The target is a bacterial response regulatory domain-containing protein.

Target sequence: MVQSSFTTLKTINALTMNTKKKIVIVDDDIDIINVVEAILTAKGYEVLSASDKKQGIELLKKERPDLAILDVMMTTHFEGFELAKEIIDDPELKDMPVIIQTSIDVLTTTKPSVQAMAREFRKDPAYSDLRVILVKDMVTGNAGVDYLNENDESIWFPVNAFVRKPVSANVLIPEIEKQLADKNEL

Starting binder sequence: QFVPPEDLSPSQRRVYDRLARRLEEERARARAKGKPFEPFVSAAVDEENGTVILFAISEKGIKIKRVN

Structure prediction before any mutation:
């Protein structure tokens, strides 16, 4: 019955000790980084962090993590746009699961016109800095970030999930586990 | 089509009031940190007729549009 004992122990080790997924967090707020690092390290994840777009891109390309947790607003909206564009354009990063941490609302909608109408606010001088719109399309299940840069260029950054700041382990860990499991089924 | 706040349904008005509180909090945070206010959007959906009310929040206030 030695084989049964080894199988049981191996399963426990894979769940608790030895499956070390690598997670990168990019956020300009050191308090957020510290909280998320503490949560994830306690669950056995390897965690690396960057506080701006340049460091974030370098870290993502060097480490090619299993998942990224990104701040939607960054230091500037321009940095968020550039980070998203680098991820989309890189064949080794575009399929990486992305969770967006956010303090702003997600437009959860069944109508494409809601996103289009939200984009039209950018033409109002009072909202010219509305460069980030978070969308969850309930018909398709698609989620993403509508980013606009300073040159009125926009991109759609598809993401896997949004979590509201401040995050807790009870919310963040299950979402990470779901996204890592979904990726392995590919 | 802009919508005055008095035309909101009770459920839409609850969303508006929550966003007004968030606006004051974000103004205070921006002043305390010396950072610019970051505009954002939110929505409320009327499930009976599918009408969507879109809220746009800036430092100057909340604009409300009905999405057709």
């Amino acid at each position: 019955m030695v084989q049964s004992s080894f199988t049981t122990l191996k399963t426990i080790n894979a769940l608790t000790m030895n499956t070390k997924k690598k997670i990168v967090i990019v956020d300009d707020d050191i308090d957020i980084i510290n909280v998320v690092e503490a949560i994830l390290t306690a669950k056995g994840y390897e965690v690396l962090s960057a506080s701006d777009k340049k460091q974030g891109i370098e870290l993502l390309k060097k480490e090619r993590p299993d998942l990224a947790i990104l701040d939607v607003m960054m230091t500037t909206h321009f940095e968020g746009f550039e980070l998203a564009k680098e991820i989309i354009d890189d064949p080794e990063l575009k399929d990486m699961p992305v969770i967006i941490q956010t303090s702003i609302d997600v437009l959860t909608t069944t109508k494409p016109s809601v996103q289009a109408m939200a984009r039209e606010f950018r033409k109002d001088p009072a909202y010219s800095d509305l460069r980030v719109i978070l969308v969850k399309d309930m018909v398709t299940g698609n989620a993403g970030v509508d980013y606009l840069n300073e040159n009125d260029e926009s991109i759609w950054f598809p993401v896997n999930a949004f979590v509201r700041k401040p995050v807790s382990a009870n919310v963040l860990i299950p979402e990470i586990e779901k996204q890592l499991a979904d990726k392995n089924e590919l | 089509q802009f919508v005055p706040p008095e035309d909101l349904s009770p459920s839409q008005r609850r969303v508006y009031d929550r966003l007004a509180r968030r606006l004051e909090e974000e103004r205070a945070r921006a002043r305390a940190k010396g950072k610019p206010f970051e505009p954002f959007v939110s929505a409320a959906v009327d499930e009976e007729n599918g009408t969507v009310i879109l809220f746009a929040i800036s430092e100057k206030g909340i604009k409300i549009k009905r999405v057709n």

All structures are predicted, and every outcome rests on a computed interface score that has not been tested by experiment.

The first variant changes binder serine 42 to glycine, serine 58 to glycine and lysine 63 to glutamate. Ser42 hydrogen-bonds to the target's Asp105, Ser58 rests against its Tyr127, and Lys63 contacts its Phe121 and Tyr127 while forming a salt bridge with Asp124. The variant is predicted to bind worse than the starting design and has no reliable pose. A glutamate could repel Asp124, and the glycines could loosen their strands, but these effects cannot be separated.

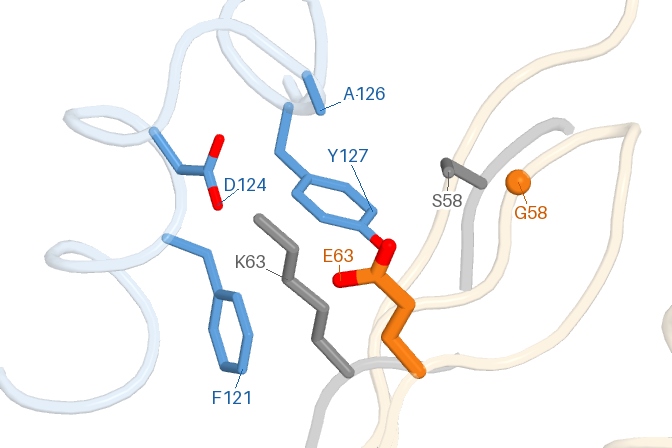
Lysine 63 to glutamate and serine 58 to glycine near target Phe121, Asp124, Ala126 and Tyr127, with old side chains gray, new ones orange and target residues blue. Only one of the repeated predictions is pictured each time, with dashes for its possible hydrogen bonds; only those that persist from model to model count as bonds in the text.

Asparagine 68 to glutamine alters the binder's C-terminal residue, which grazes the target's Ser113. The score is essentially unchanged, and the starting design is kept. Gln68 only brushes the target's Lys111, so neither amide seems to contribute much.

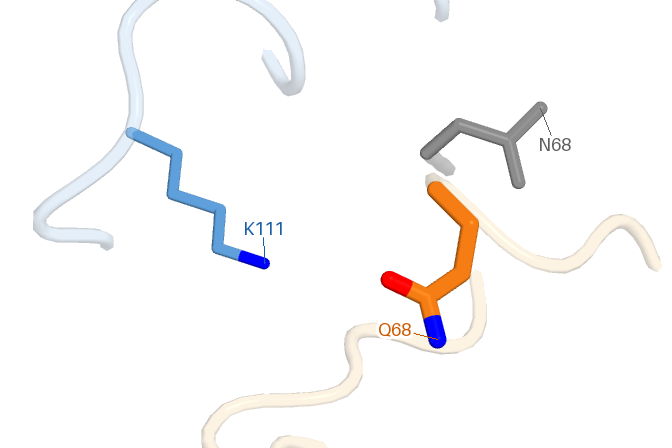
Asparagine 68 to glutamine beside target Lys111.

Leucine 54 to aspartate affects the binder's second strand, where the leucine packs against the target's Leu107, Met117, Ala118 and Phe121. This variant is far inferior by the score, and the model cannot place it with confidence. Burying a carboxylate in this nonpolar patch would probably cost hydration with no compensating partner.

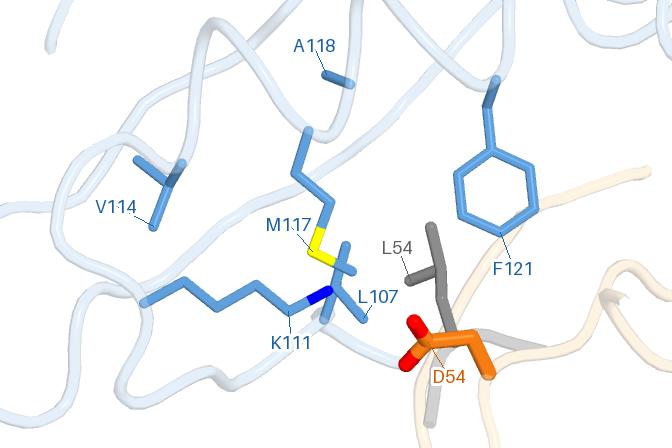
Leucine 54 to aspartate with target Leu107, Lys111, Val114, Met117, Ala118 and Phe121.

The next variant combines arginine 22 to leucine, proline 39 to phenylalanine and leucine 54 to phenylalanine. Arg22, in the binder's helix, pairs with the target's Asp105 and hydrogen-bonds to its Ser103 backbone, although it also lies near the like-charged Arg164. Pro39 touches target Asp129 and Leu130, and Leu54 occupies the nonpolar patch. Predicted binding is much worse, with no dependable pose. The lost salt bridge or either bulky ring could be responsible.

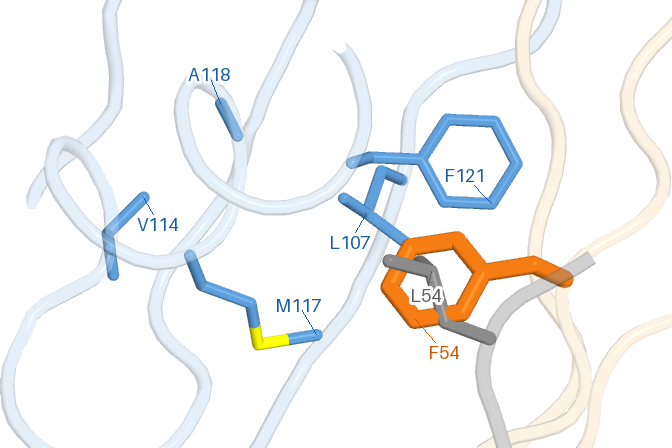
Leucine 54 to phenylalanine with target Leu107, Val114, Met117, Ala118 and Phe121.

Asparagine 68 to valine puts a nonpolar residue at the binder's terminus, in place of the faint contact with target Ser113. It scores about level with the starting design, which is retained. Like glutamine, valine barely reaches the target's Lys111, suggesting that this side chain matters little.

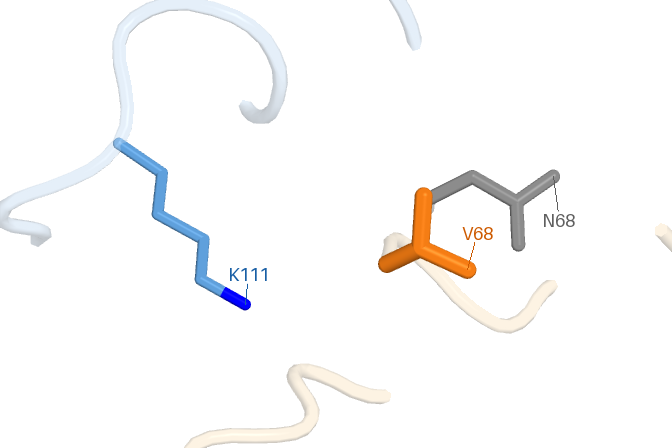
Asparagine 68 to valine beside target Lys111.

Isoleucine 57 to leucine and serine 58 to valine alter neighbors in the binder's second strand. Ile57 lightly touches the target's Tyr127, and Ser58 packs against it. The pair is far inferior by the score and yields no trustworthy pose. Valine may crowd the tyrosine, or leucine may suit the strand less well, but no modelled contacts settle the question.

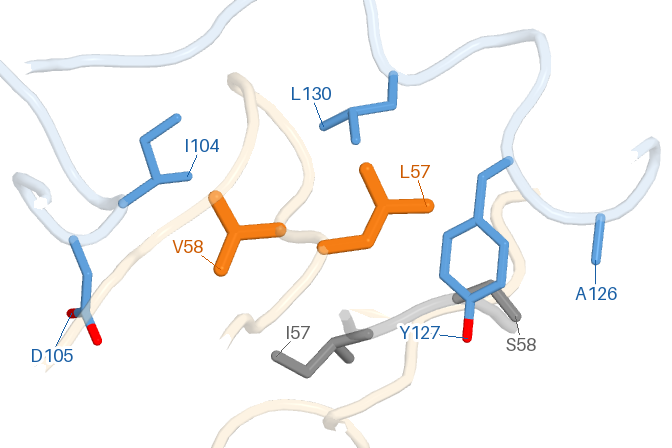
Isoleucine 57 to leucine and serine 58 to valine, laid onto the earlier design's pose, with target Ile104, Asp105, Ala126, Tyr127 and Leu130.

Leucine 54 to alanine is paired with lysine 65 to aspartate. Both original binder residues lie against the target's Met117 and Phe121, and Leu54 also reaches Leu107 and Ala118. The variant is predicted to bind much worse, and its placement is uncertain. Both replacements shorten side chains that cover nonpolar surface, which plausibly leaves the patch underfilled.

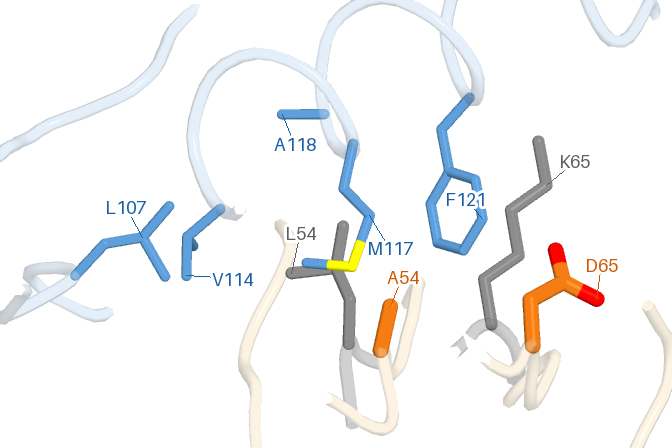
Leucine 54 to alanine and lysine 65 to aspartate with target Leu107, Val114, Met117, Ala118 and Phe121.

Another variant changes binder leucine 19 to methionine and alanine 56 to glycine. Leu19 hardly touches the target's Asp105, whereas Ala56 packs against its Phe121 and Tyr127 and makes a backbone hydrogen bond to Tyr127. The variant is superior by the score and becomes the best design so far. Met19 has no steady target contact, Gly56 keeps the hydrogen bond, and binder Val41 now reaches Phe121. Binder Arg22, Glu38 and Gly50 lose contacts with target Ser103, Met73 and Lys111, respectively. Removing the methyl group may let the target's rings settle closer to the sheet, although neither replacement is tested alone.

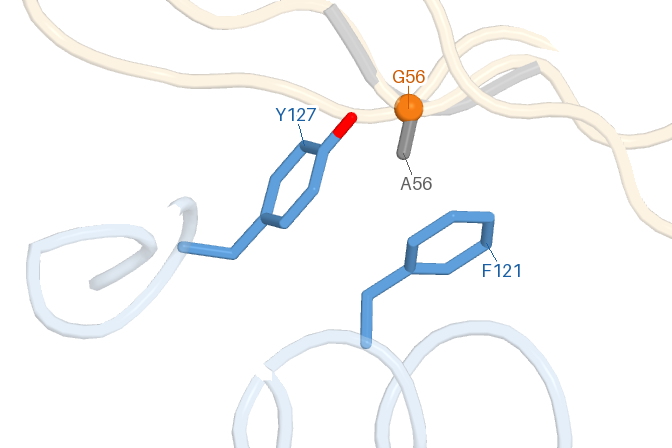
Alanine 56 to glycine with target Phe121 and Tyr127.

On this new background, binder leucine 54 to proline accompanies serine 58 to glutamine. Leu54 now packs against the target's Met117, Ala118 and Phe121, and Ser58 against its Tyr127. The result is far inferior by the score, with no reliable pose. Proline lacks the backbone amide hydrogen used in strand pairing and may distort the sheet, while glutamine may be too long for its site.

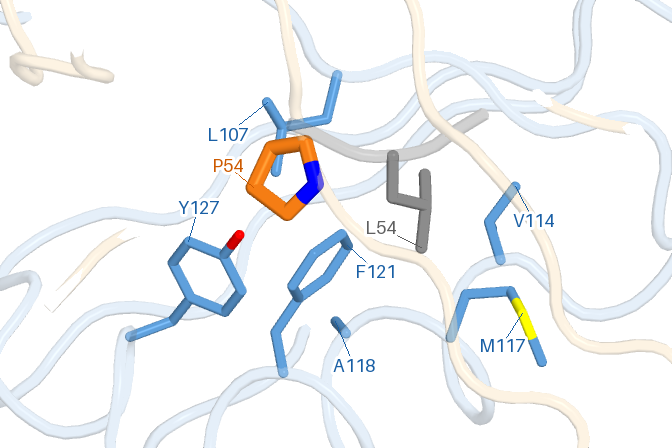
Leucine 54 to proline with target Leu107, Val114, Met117, Ala118, Phe121 and Tyr127.

Arginine 22 to threonine and lysine 65 to leucine replace two positive binder residues, the first paired with the target's Asp105 and the second lying on its Phe121. This variant is predicted to bind worse than the best design so far. Thr22 makes no steady contact, while Leu65 packs against target Met117 and Phe121. Binder Lys35 and Glu38 gain contacts with target Met73, and Val52 takes over from Val67 against target Val114. The lost salt bridge may outweigh these gains, though the leucine could also contribute.

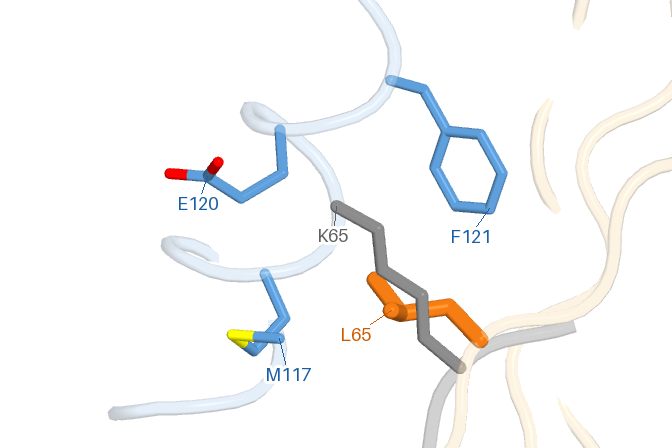
Lysine 65 to leucine with target Met117, Glu120 and Phe121.

Leucine 54 to tyrosine and lysine 63 to tyrosine affect the binder's contact with the nonpolar patch and its salt bridge to target Asp124. Predicted binding is far worse, and no pose is well supported. Tyrosine may fit poorly at position 54, and at position 63 it cannot supply the positive charge.

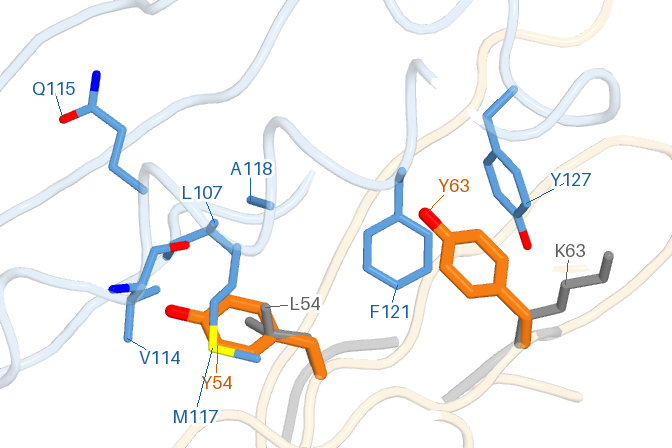
Leucine 54 to tyrosine and lysine 63 to tyrosine, laid onto the earlier design's pose, with target Leu107, Val114, Gln115, Met117, Ala118, Phe121 and Tyr127.

Binder leucine 54 to phenylalanine is now tested alone, at the site facing the target's Met117, Ala118 and Phe121. By the score, it is far inferior. Phe54 keeps those contacts and adds target Leu107 and Val114. Several other binder residues gain contacts too, although Val41 loses its contact with target Phe121. The added contacts do not explain the outcome, but the failure of smaller and larger residues alike suggests that leucine's shape matters.

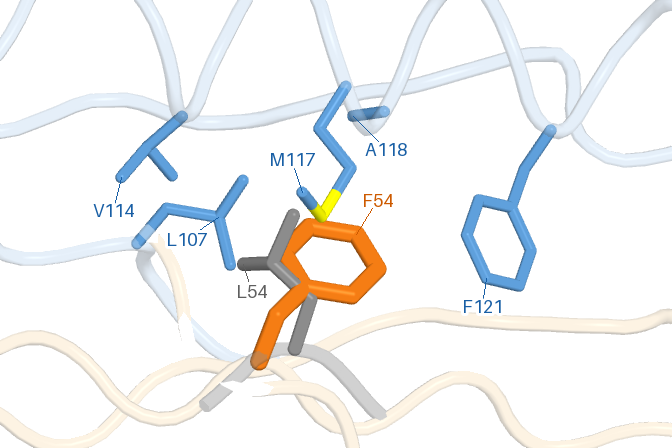
Leucine 54 to phenylalanine with target Leu107, Val114, Met117, Ala118 and Phe121.

Lysine 65 to arginine keeps the charge of a residue in the binder's third strand that lies on the target's Phe121. The variant is predicted to bind better, and the replacement is carried forward. Arg65 packs against target Met117 and Phe121 and hydrogen-bonds to the Met117 backbone, while binder Lys63 regains contact with Phe121. Arginine probably suits this site because it can both cover nonpolar surface and donate a hydrogen bond, whereas leucine offers only the packing.

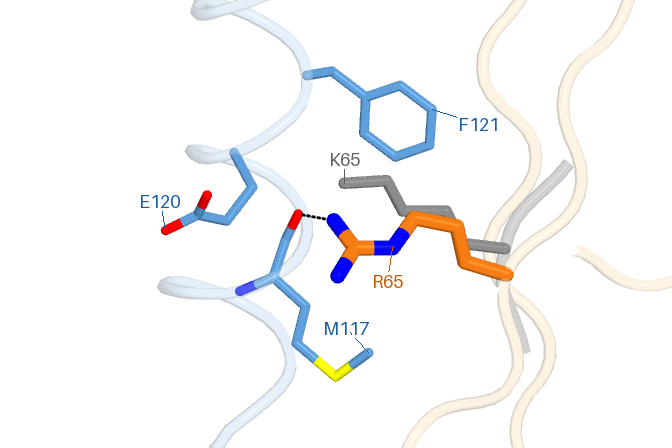
Lysine 65 to arginine with target Met117, Glu120 and Phe121.

The following variant changes binder valine 41 to leucine, valine 52 to glutamate and lysine 63 to arginine. Val41 touches the target's Leu107, Phe121 and Leu130, Val52 touches its Lys111, and Lys63 lies on Phe121 while pairing with Asp124. The combination is superior by the score, and all three replacements are kept. Leu41 additionally reaches target Ala118, Tyr127 and Ile133. Glu52 hydrogen-bonds to target Thr109 and Thr110, including the Thr110 backbone, and Arg63 preserves the lysine's contacts while adding Tyr127. Fuller packing and new polar bonds are both plausible causes, and the credit cannot be divided.

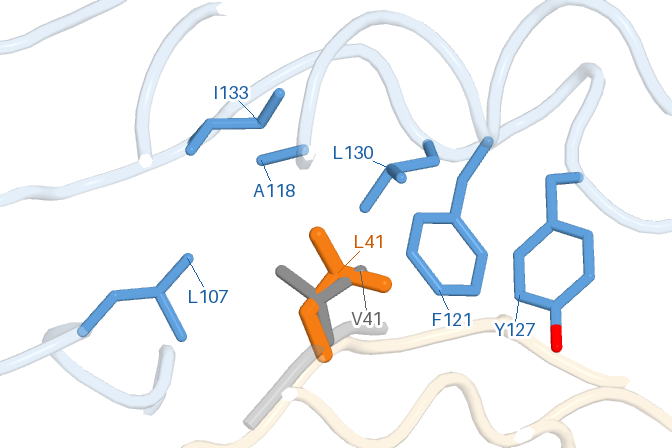
Valine 41 to leucine with target Leu107, Ala118, Phe121, Tyr127, Leu130 and Ile133.

Arginine 22 to histidine, serine 42 to arginine and arginine 66 to lysine are introduced together in the binder. Arg22 and Ser42 both engage the target's Asp105, and Arg66 skims its Met117. The variant is inferior by the score to the best design so far. Arg42 takes over the salt bridge, His22 has no steady contact, and Lys66 remains marginal. Binder Glu52 gains contact with target Lys111, but Ala43 loses target Leu107 and Arg65 loses a salt bridge to target Glu120. Asp105 may be better served by the original pair than by one relocated arginine.

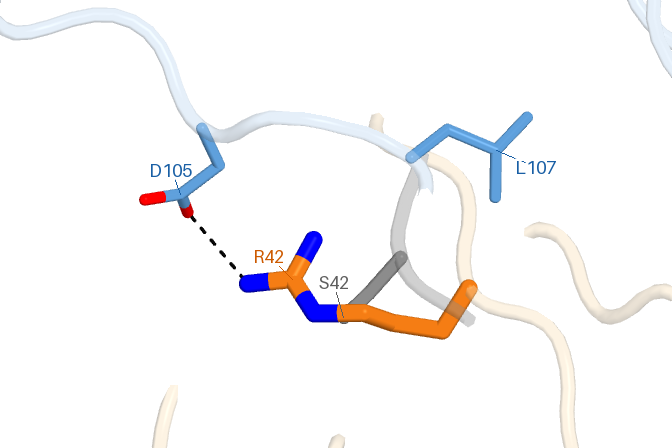
Serine 42 to arginine with target Asp105 and Leu107.

Alanine 43 to valine enlarges a residue in the binder's first strand that packs against the target's Leu107. The variant is predicted to bind better and is adopted. Val43 still contacts Leu107, while binder Leu54, Arg63 and Arg65 lose contacts with target Leu107, Tyr127 and Glu120, respectively. The contacts alone do not account for the gain, although valine favors strands and may fit more snugly against Leu107.

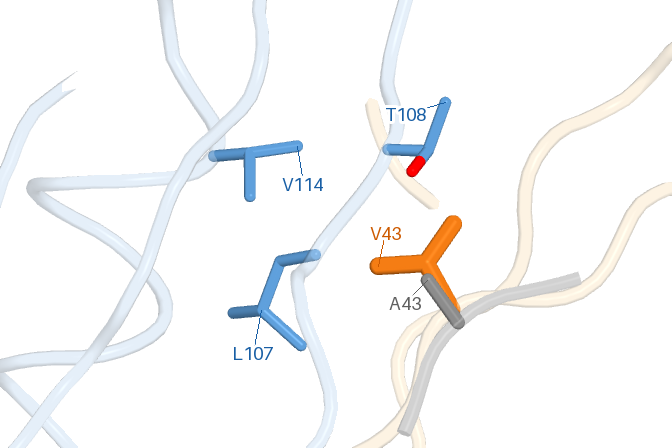
Alanine 43 to valine with target Leu107, Thr108 and Val114.

This variant is the best overall. It is far superior to the starting design by the score and has a confidently predicted interface. Its changed residues are Met19, Leu41, Val43, Glu52, Gly56, Arg63 and Arg65.

Final binder sequence: QFVPPEDLSPSQRRVYDRMARRLEEERARARAKGKPFEPFLSVAVDEENGTEILFGISEKGIRIRRVN

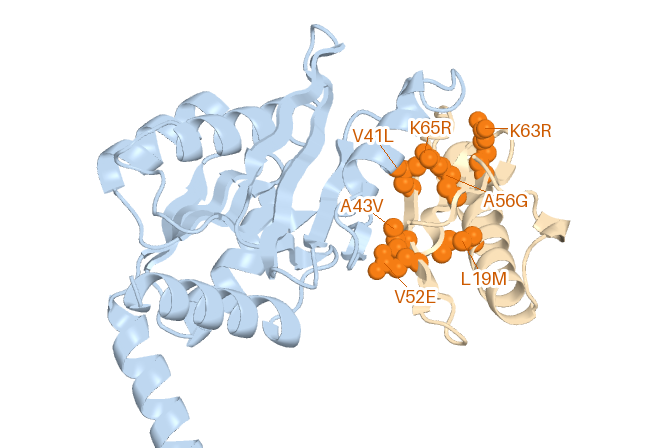
The final complex, with the target pale blue, the binder pale orange and side chains that differ from the start shown as orange spheres.

The predictions favor a binder sheet that presents aliphatic side chains to the target's nonpolar surface around Leu107, Met117, Ala118, Phe121, Tyr127 and Leu130. Binder positions 41 and 54 carry much of this packing as leucines, supported by valine at 43. Small residues, glycine at 56 and serine at 58, appear to suit the region beside target Tyr127.

Around this core, the favored design places Arg22 and Ser42 against target Asp105, Glu52 against Thr109 and Thr110, Arg63 against Asp124, and Arg65 along Met117 and Phe121. Of these polar choices, only Arg65 is tested in isolation. Binder position 68 tolerates both alternatives tried. The predictions most clearly disfavor a buried acid or an aromatic ring at position 54. Combined variants also argue, less directly, against replacing Ser58 or removing the positive charge at 22, 63 or 65.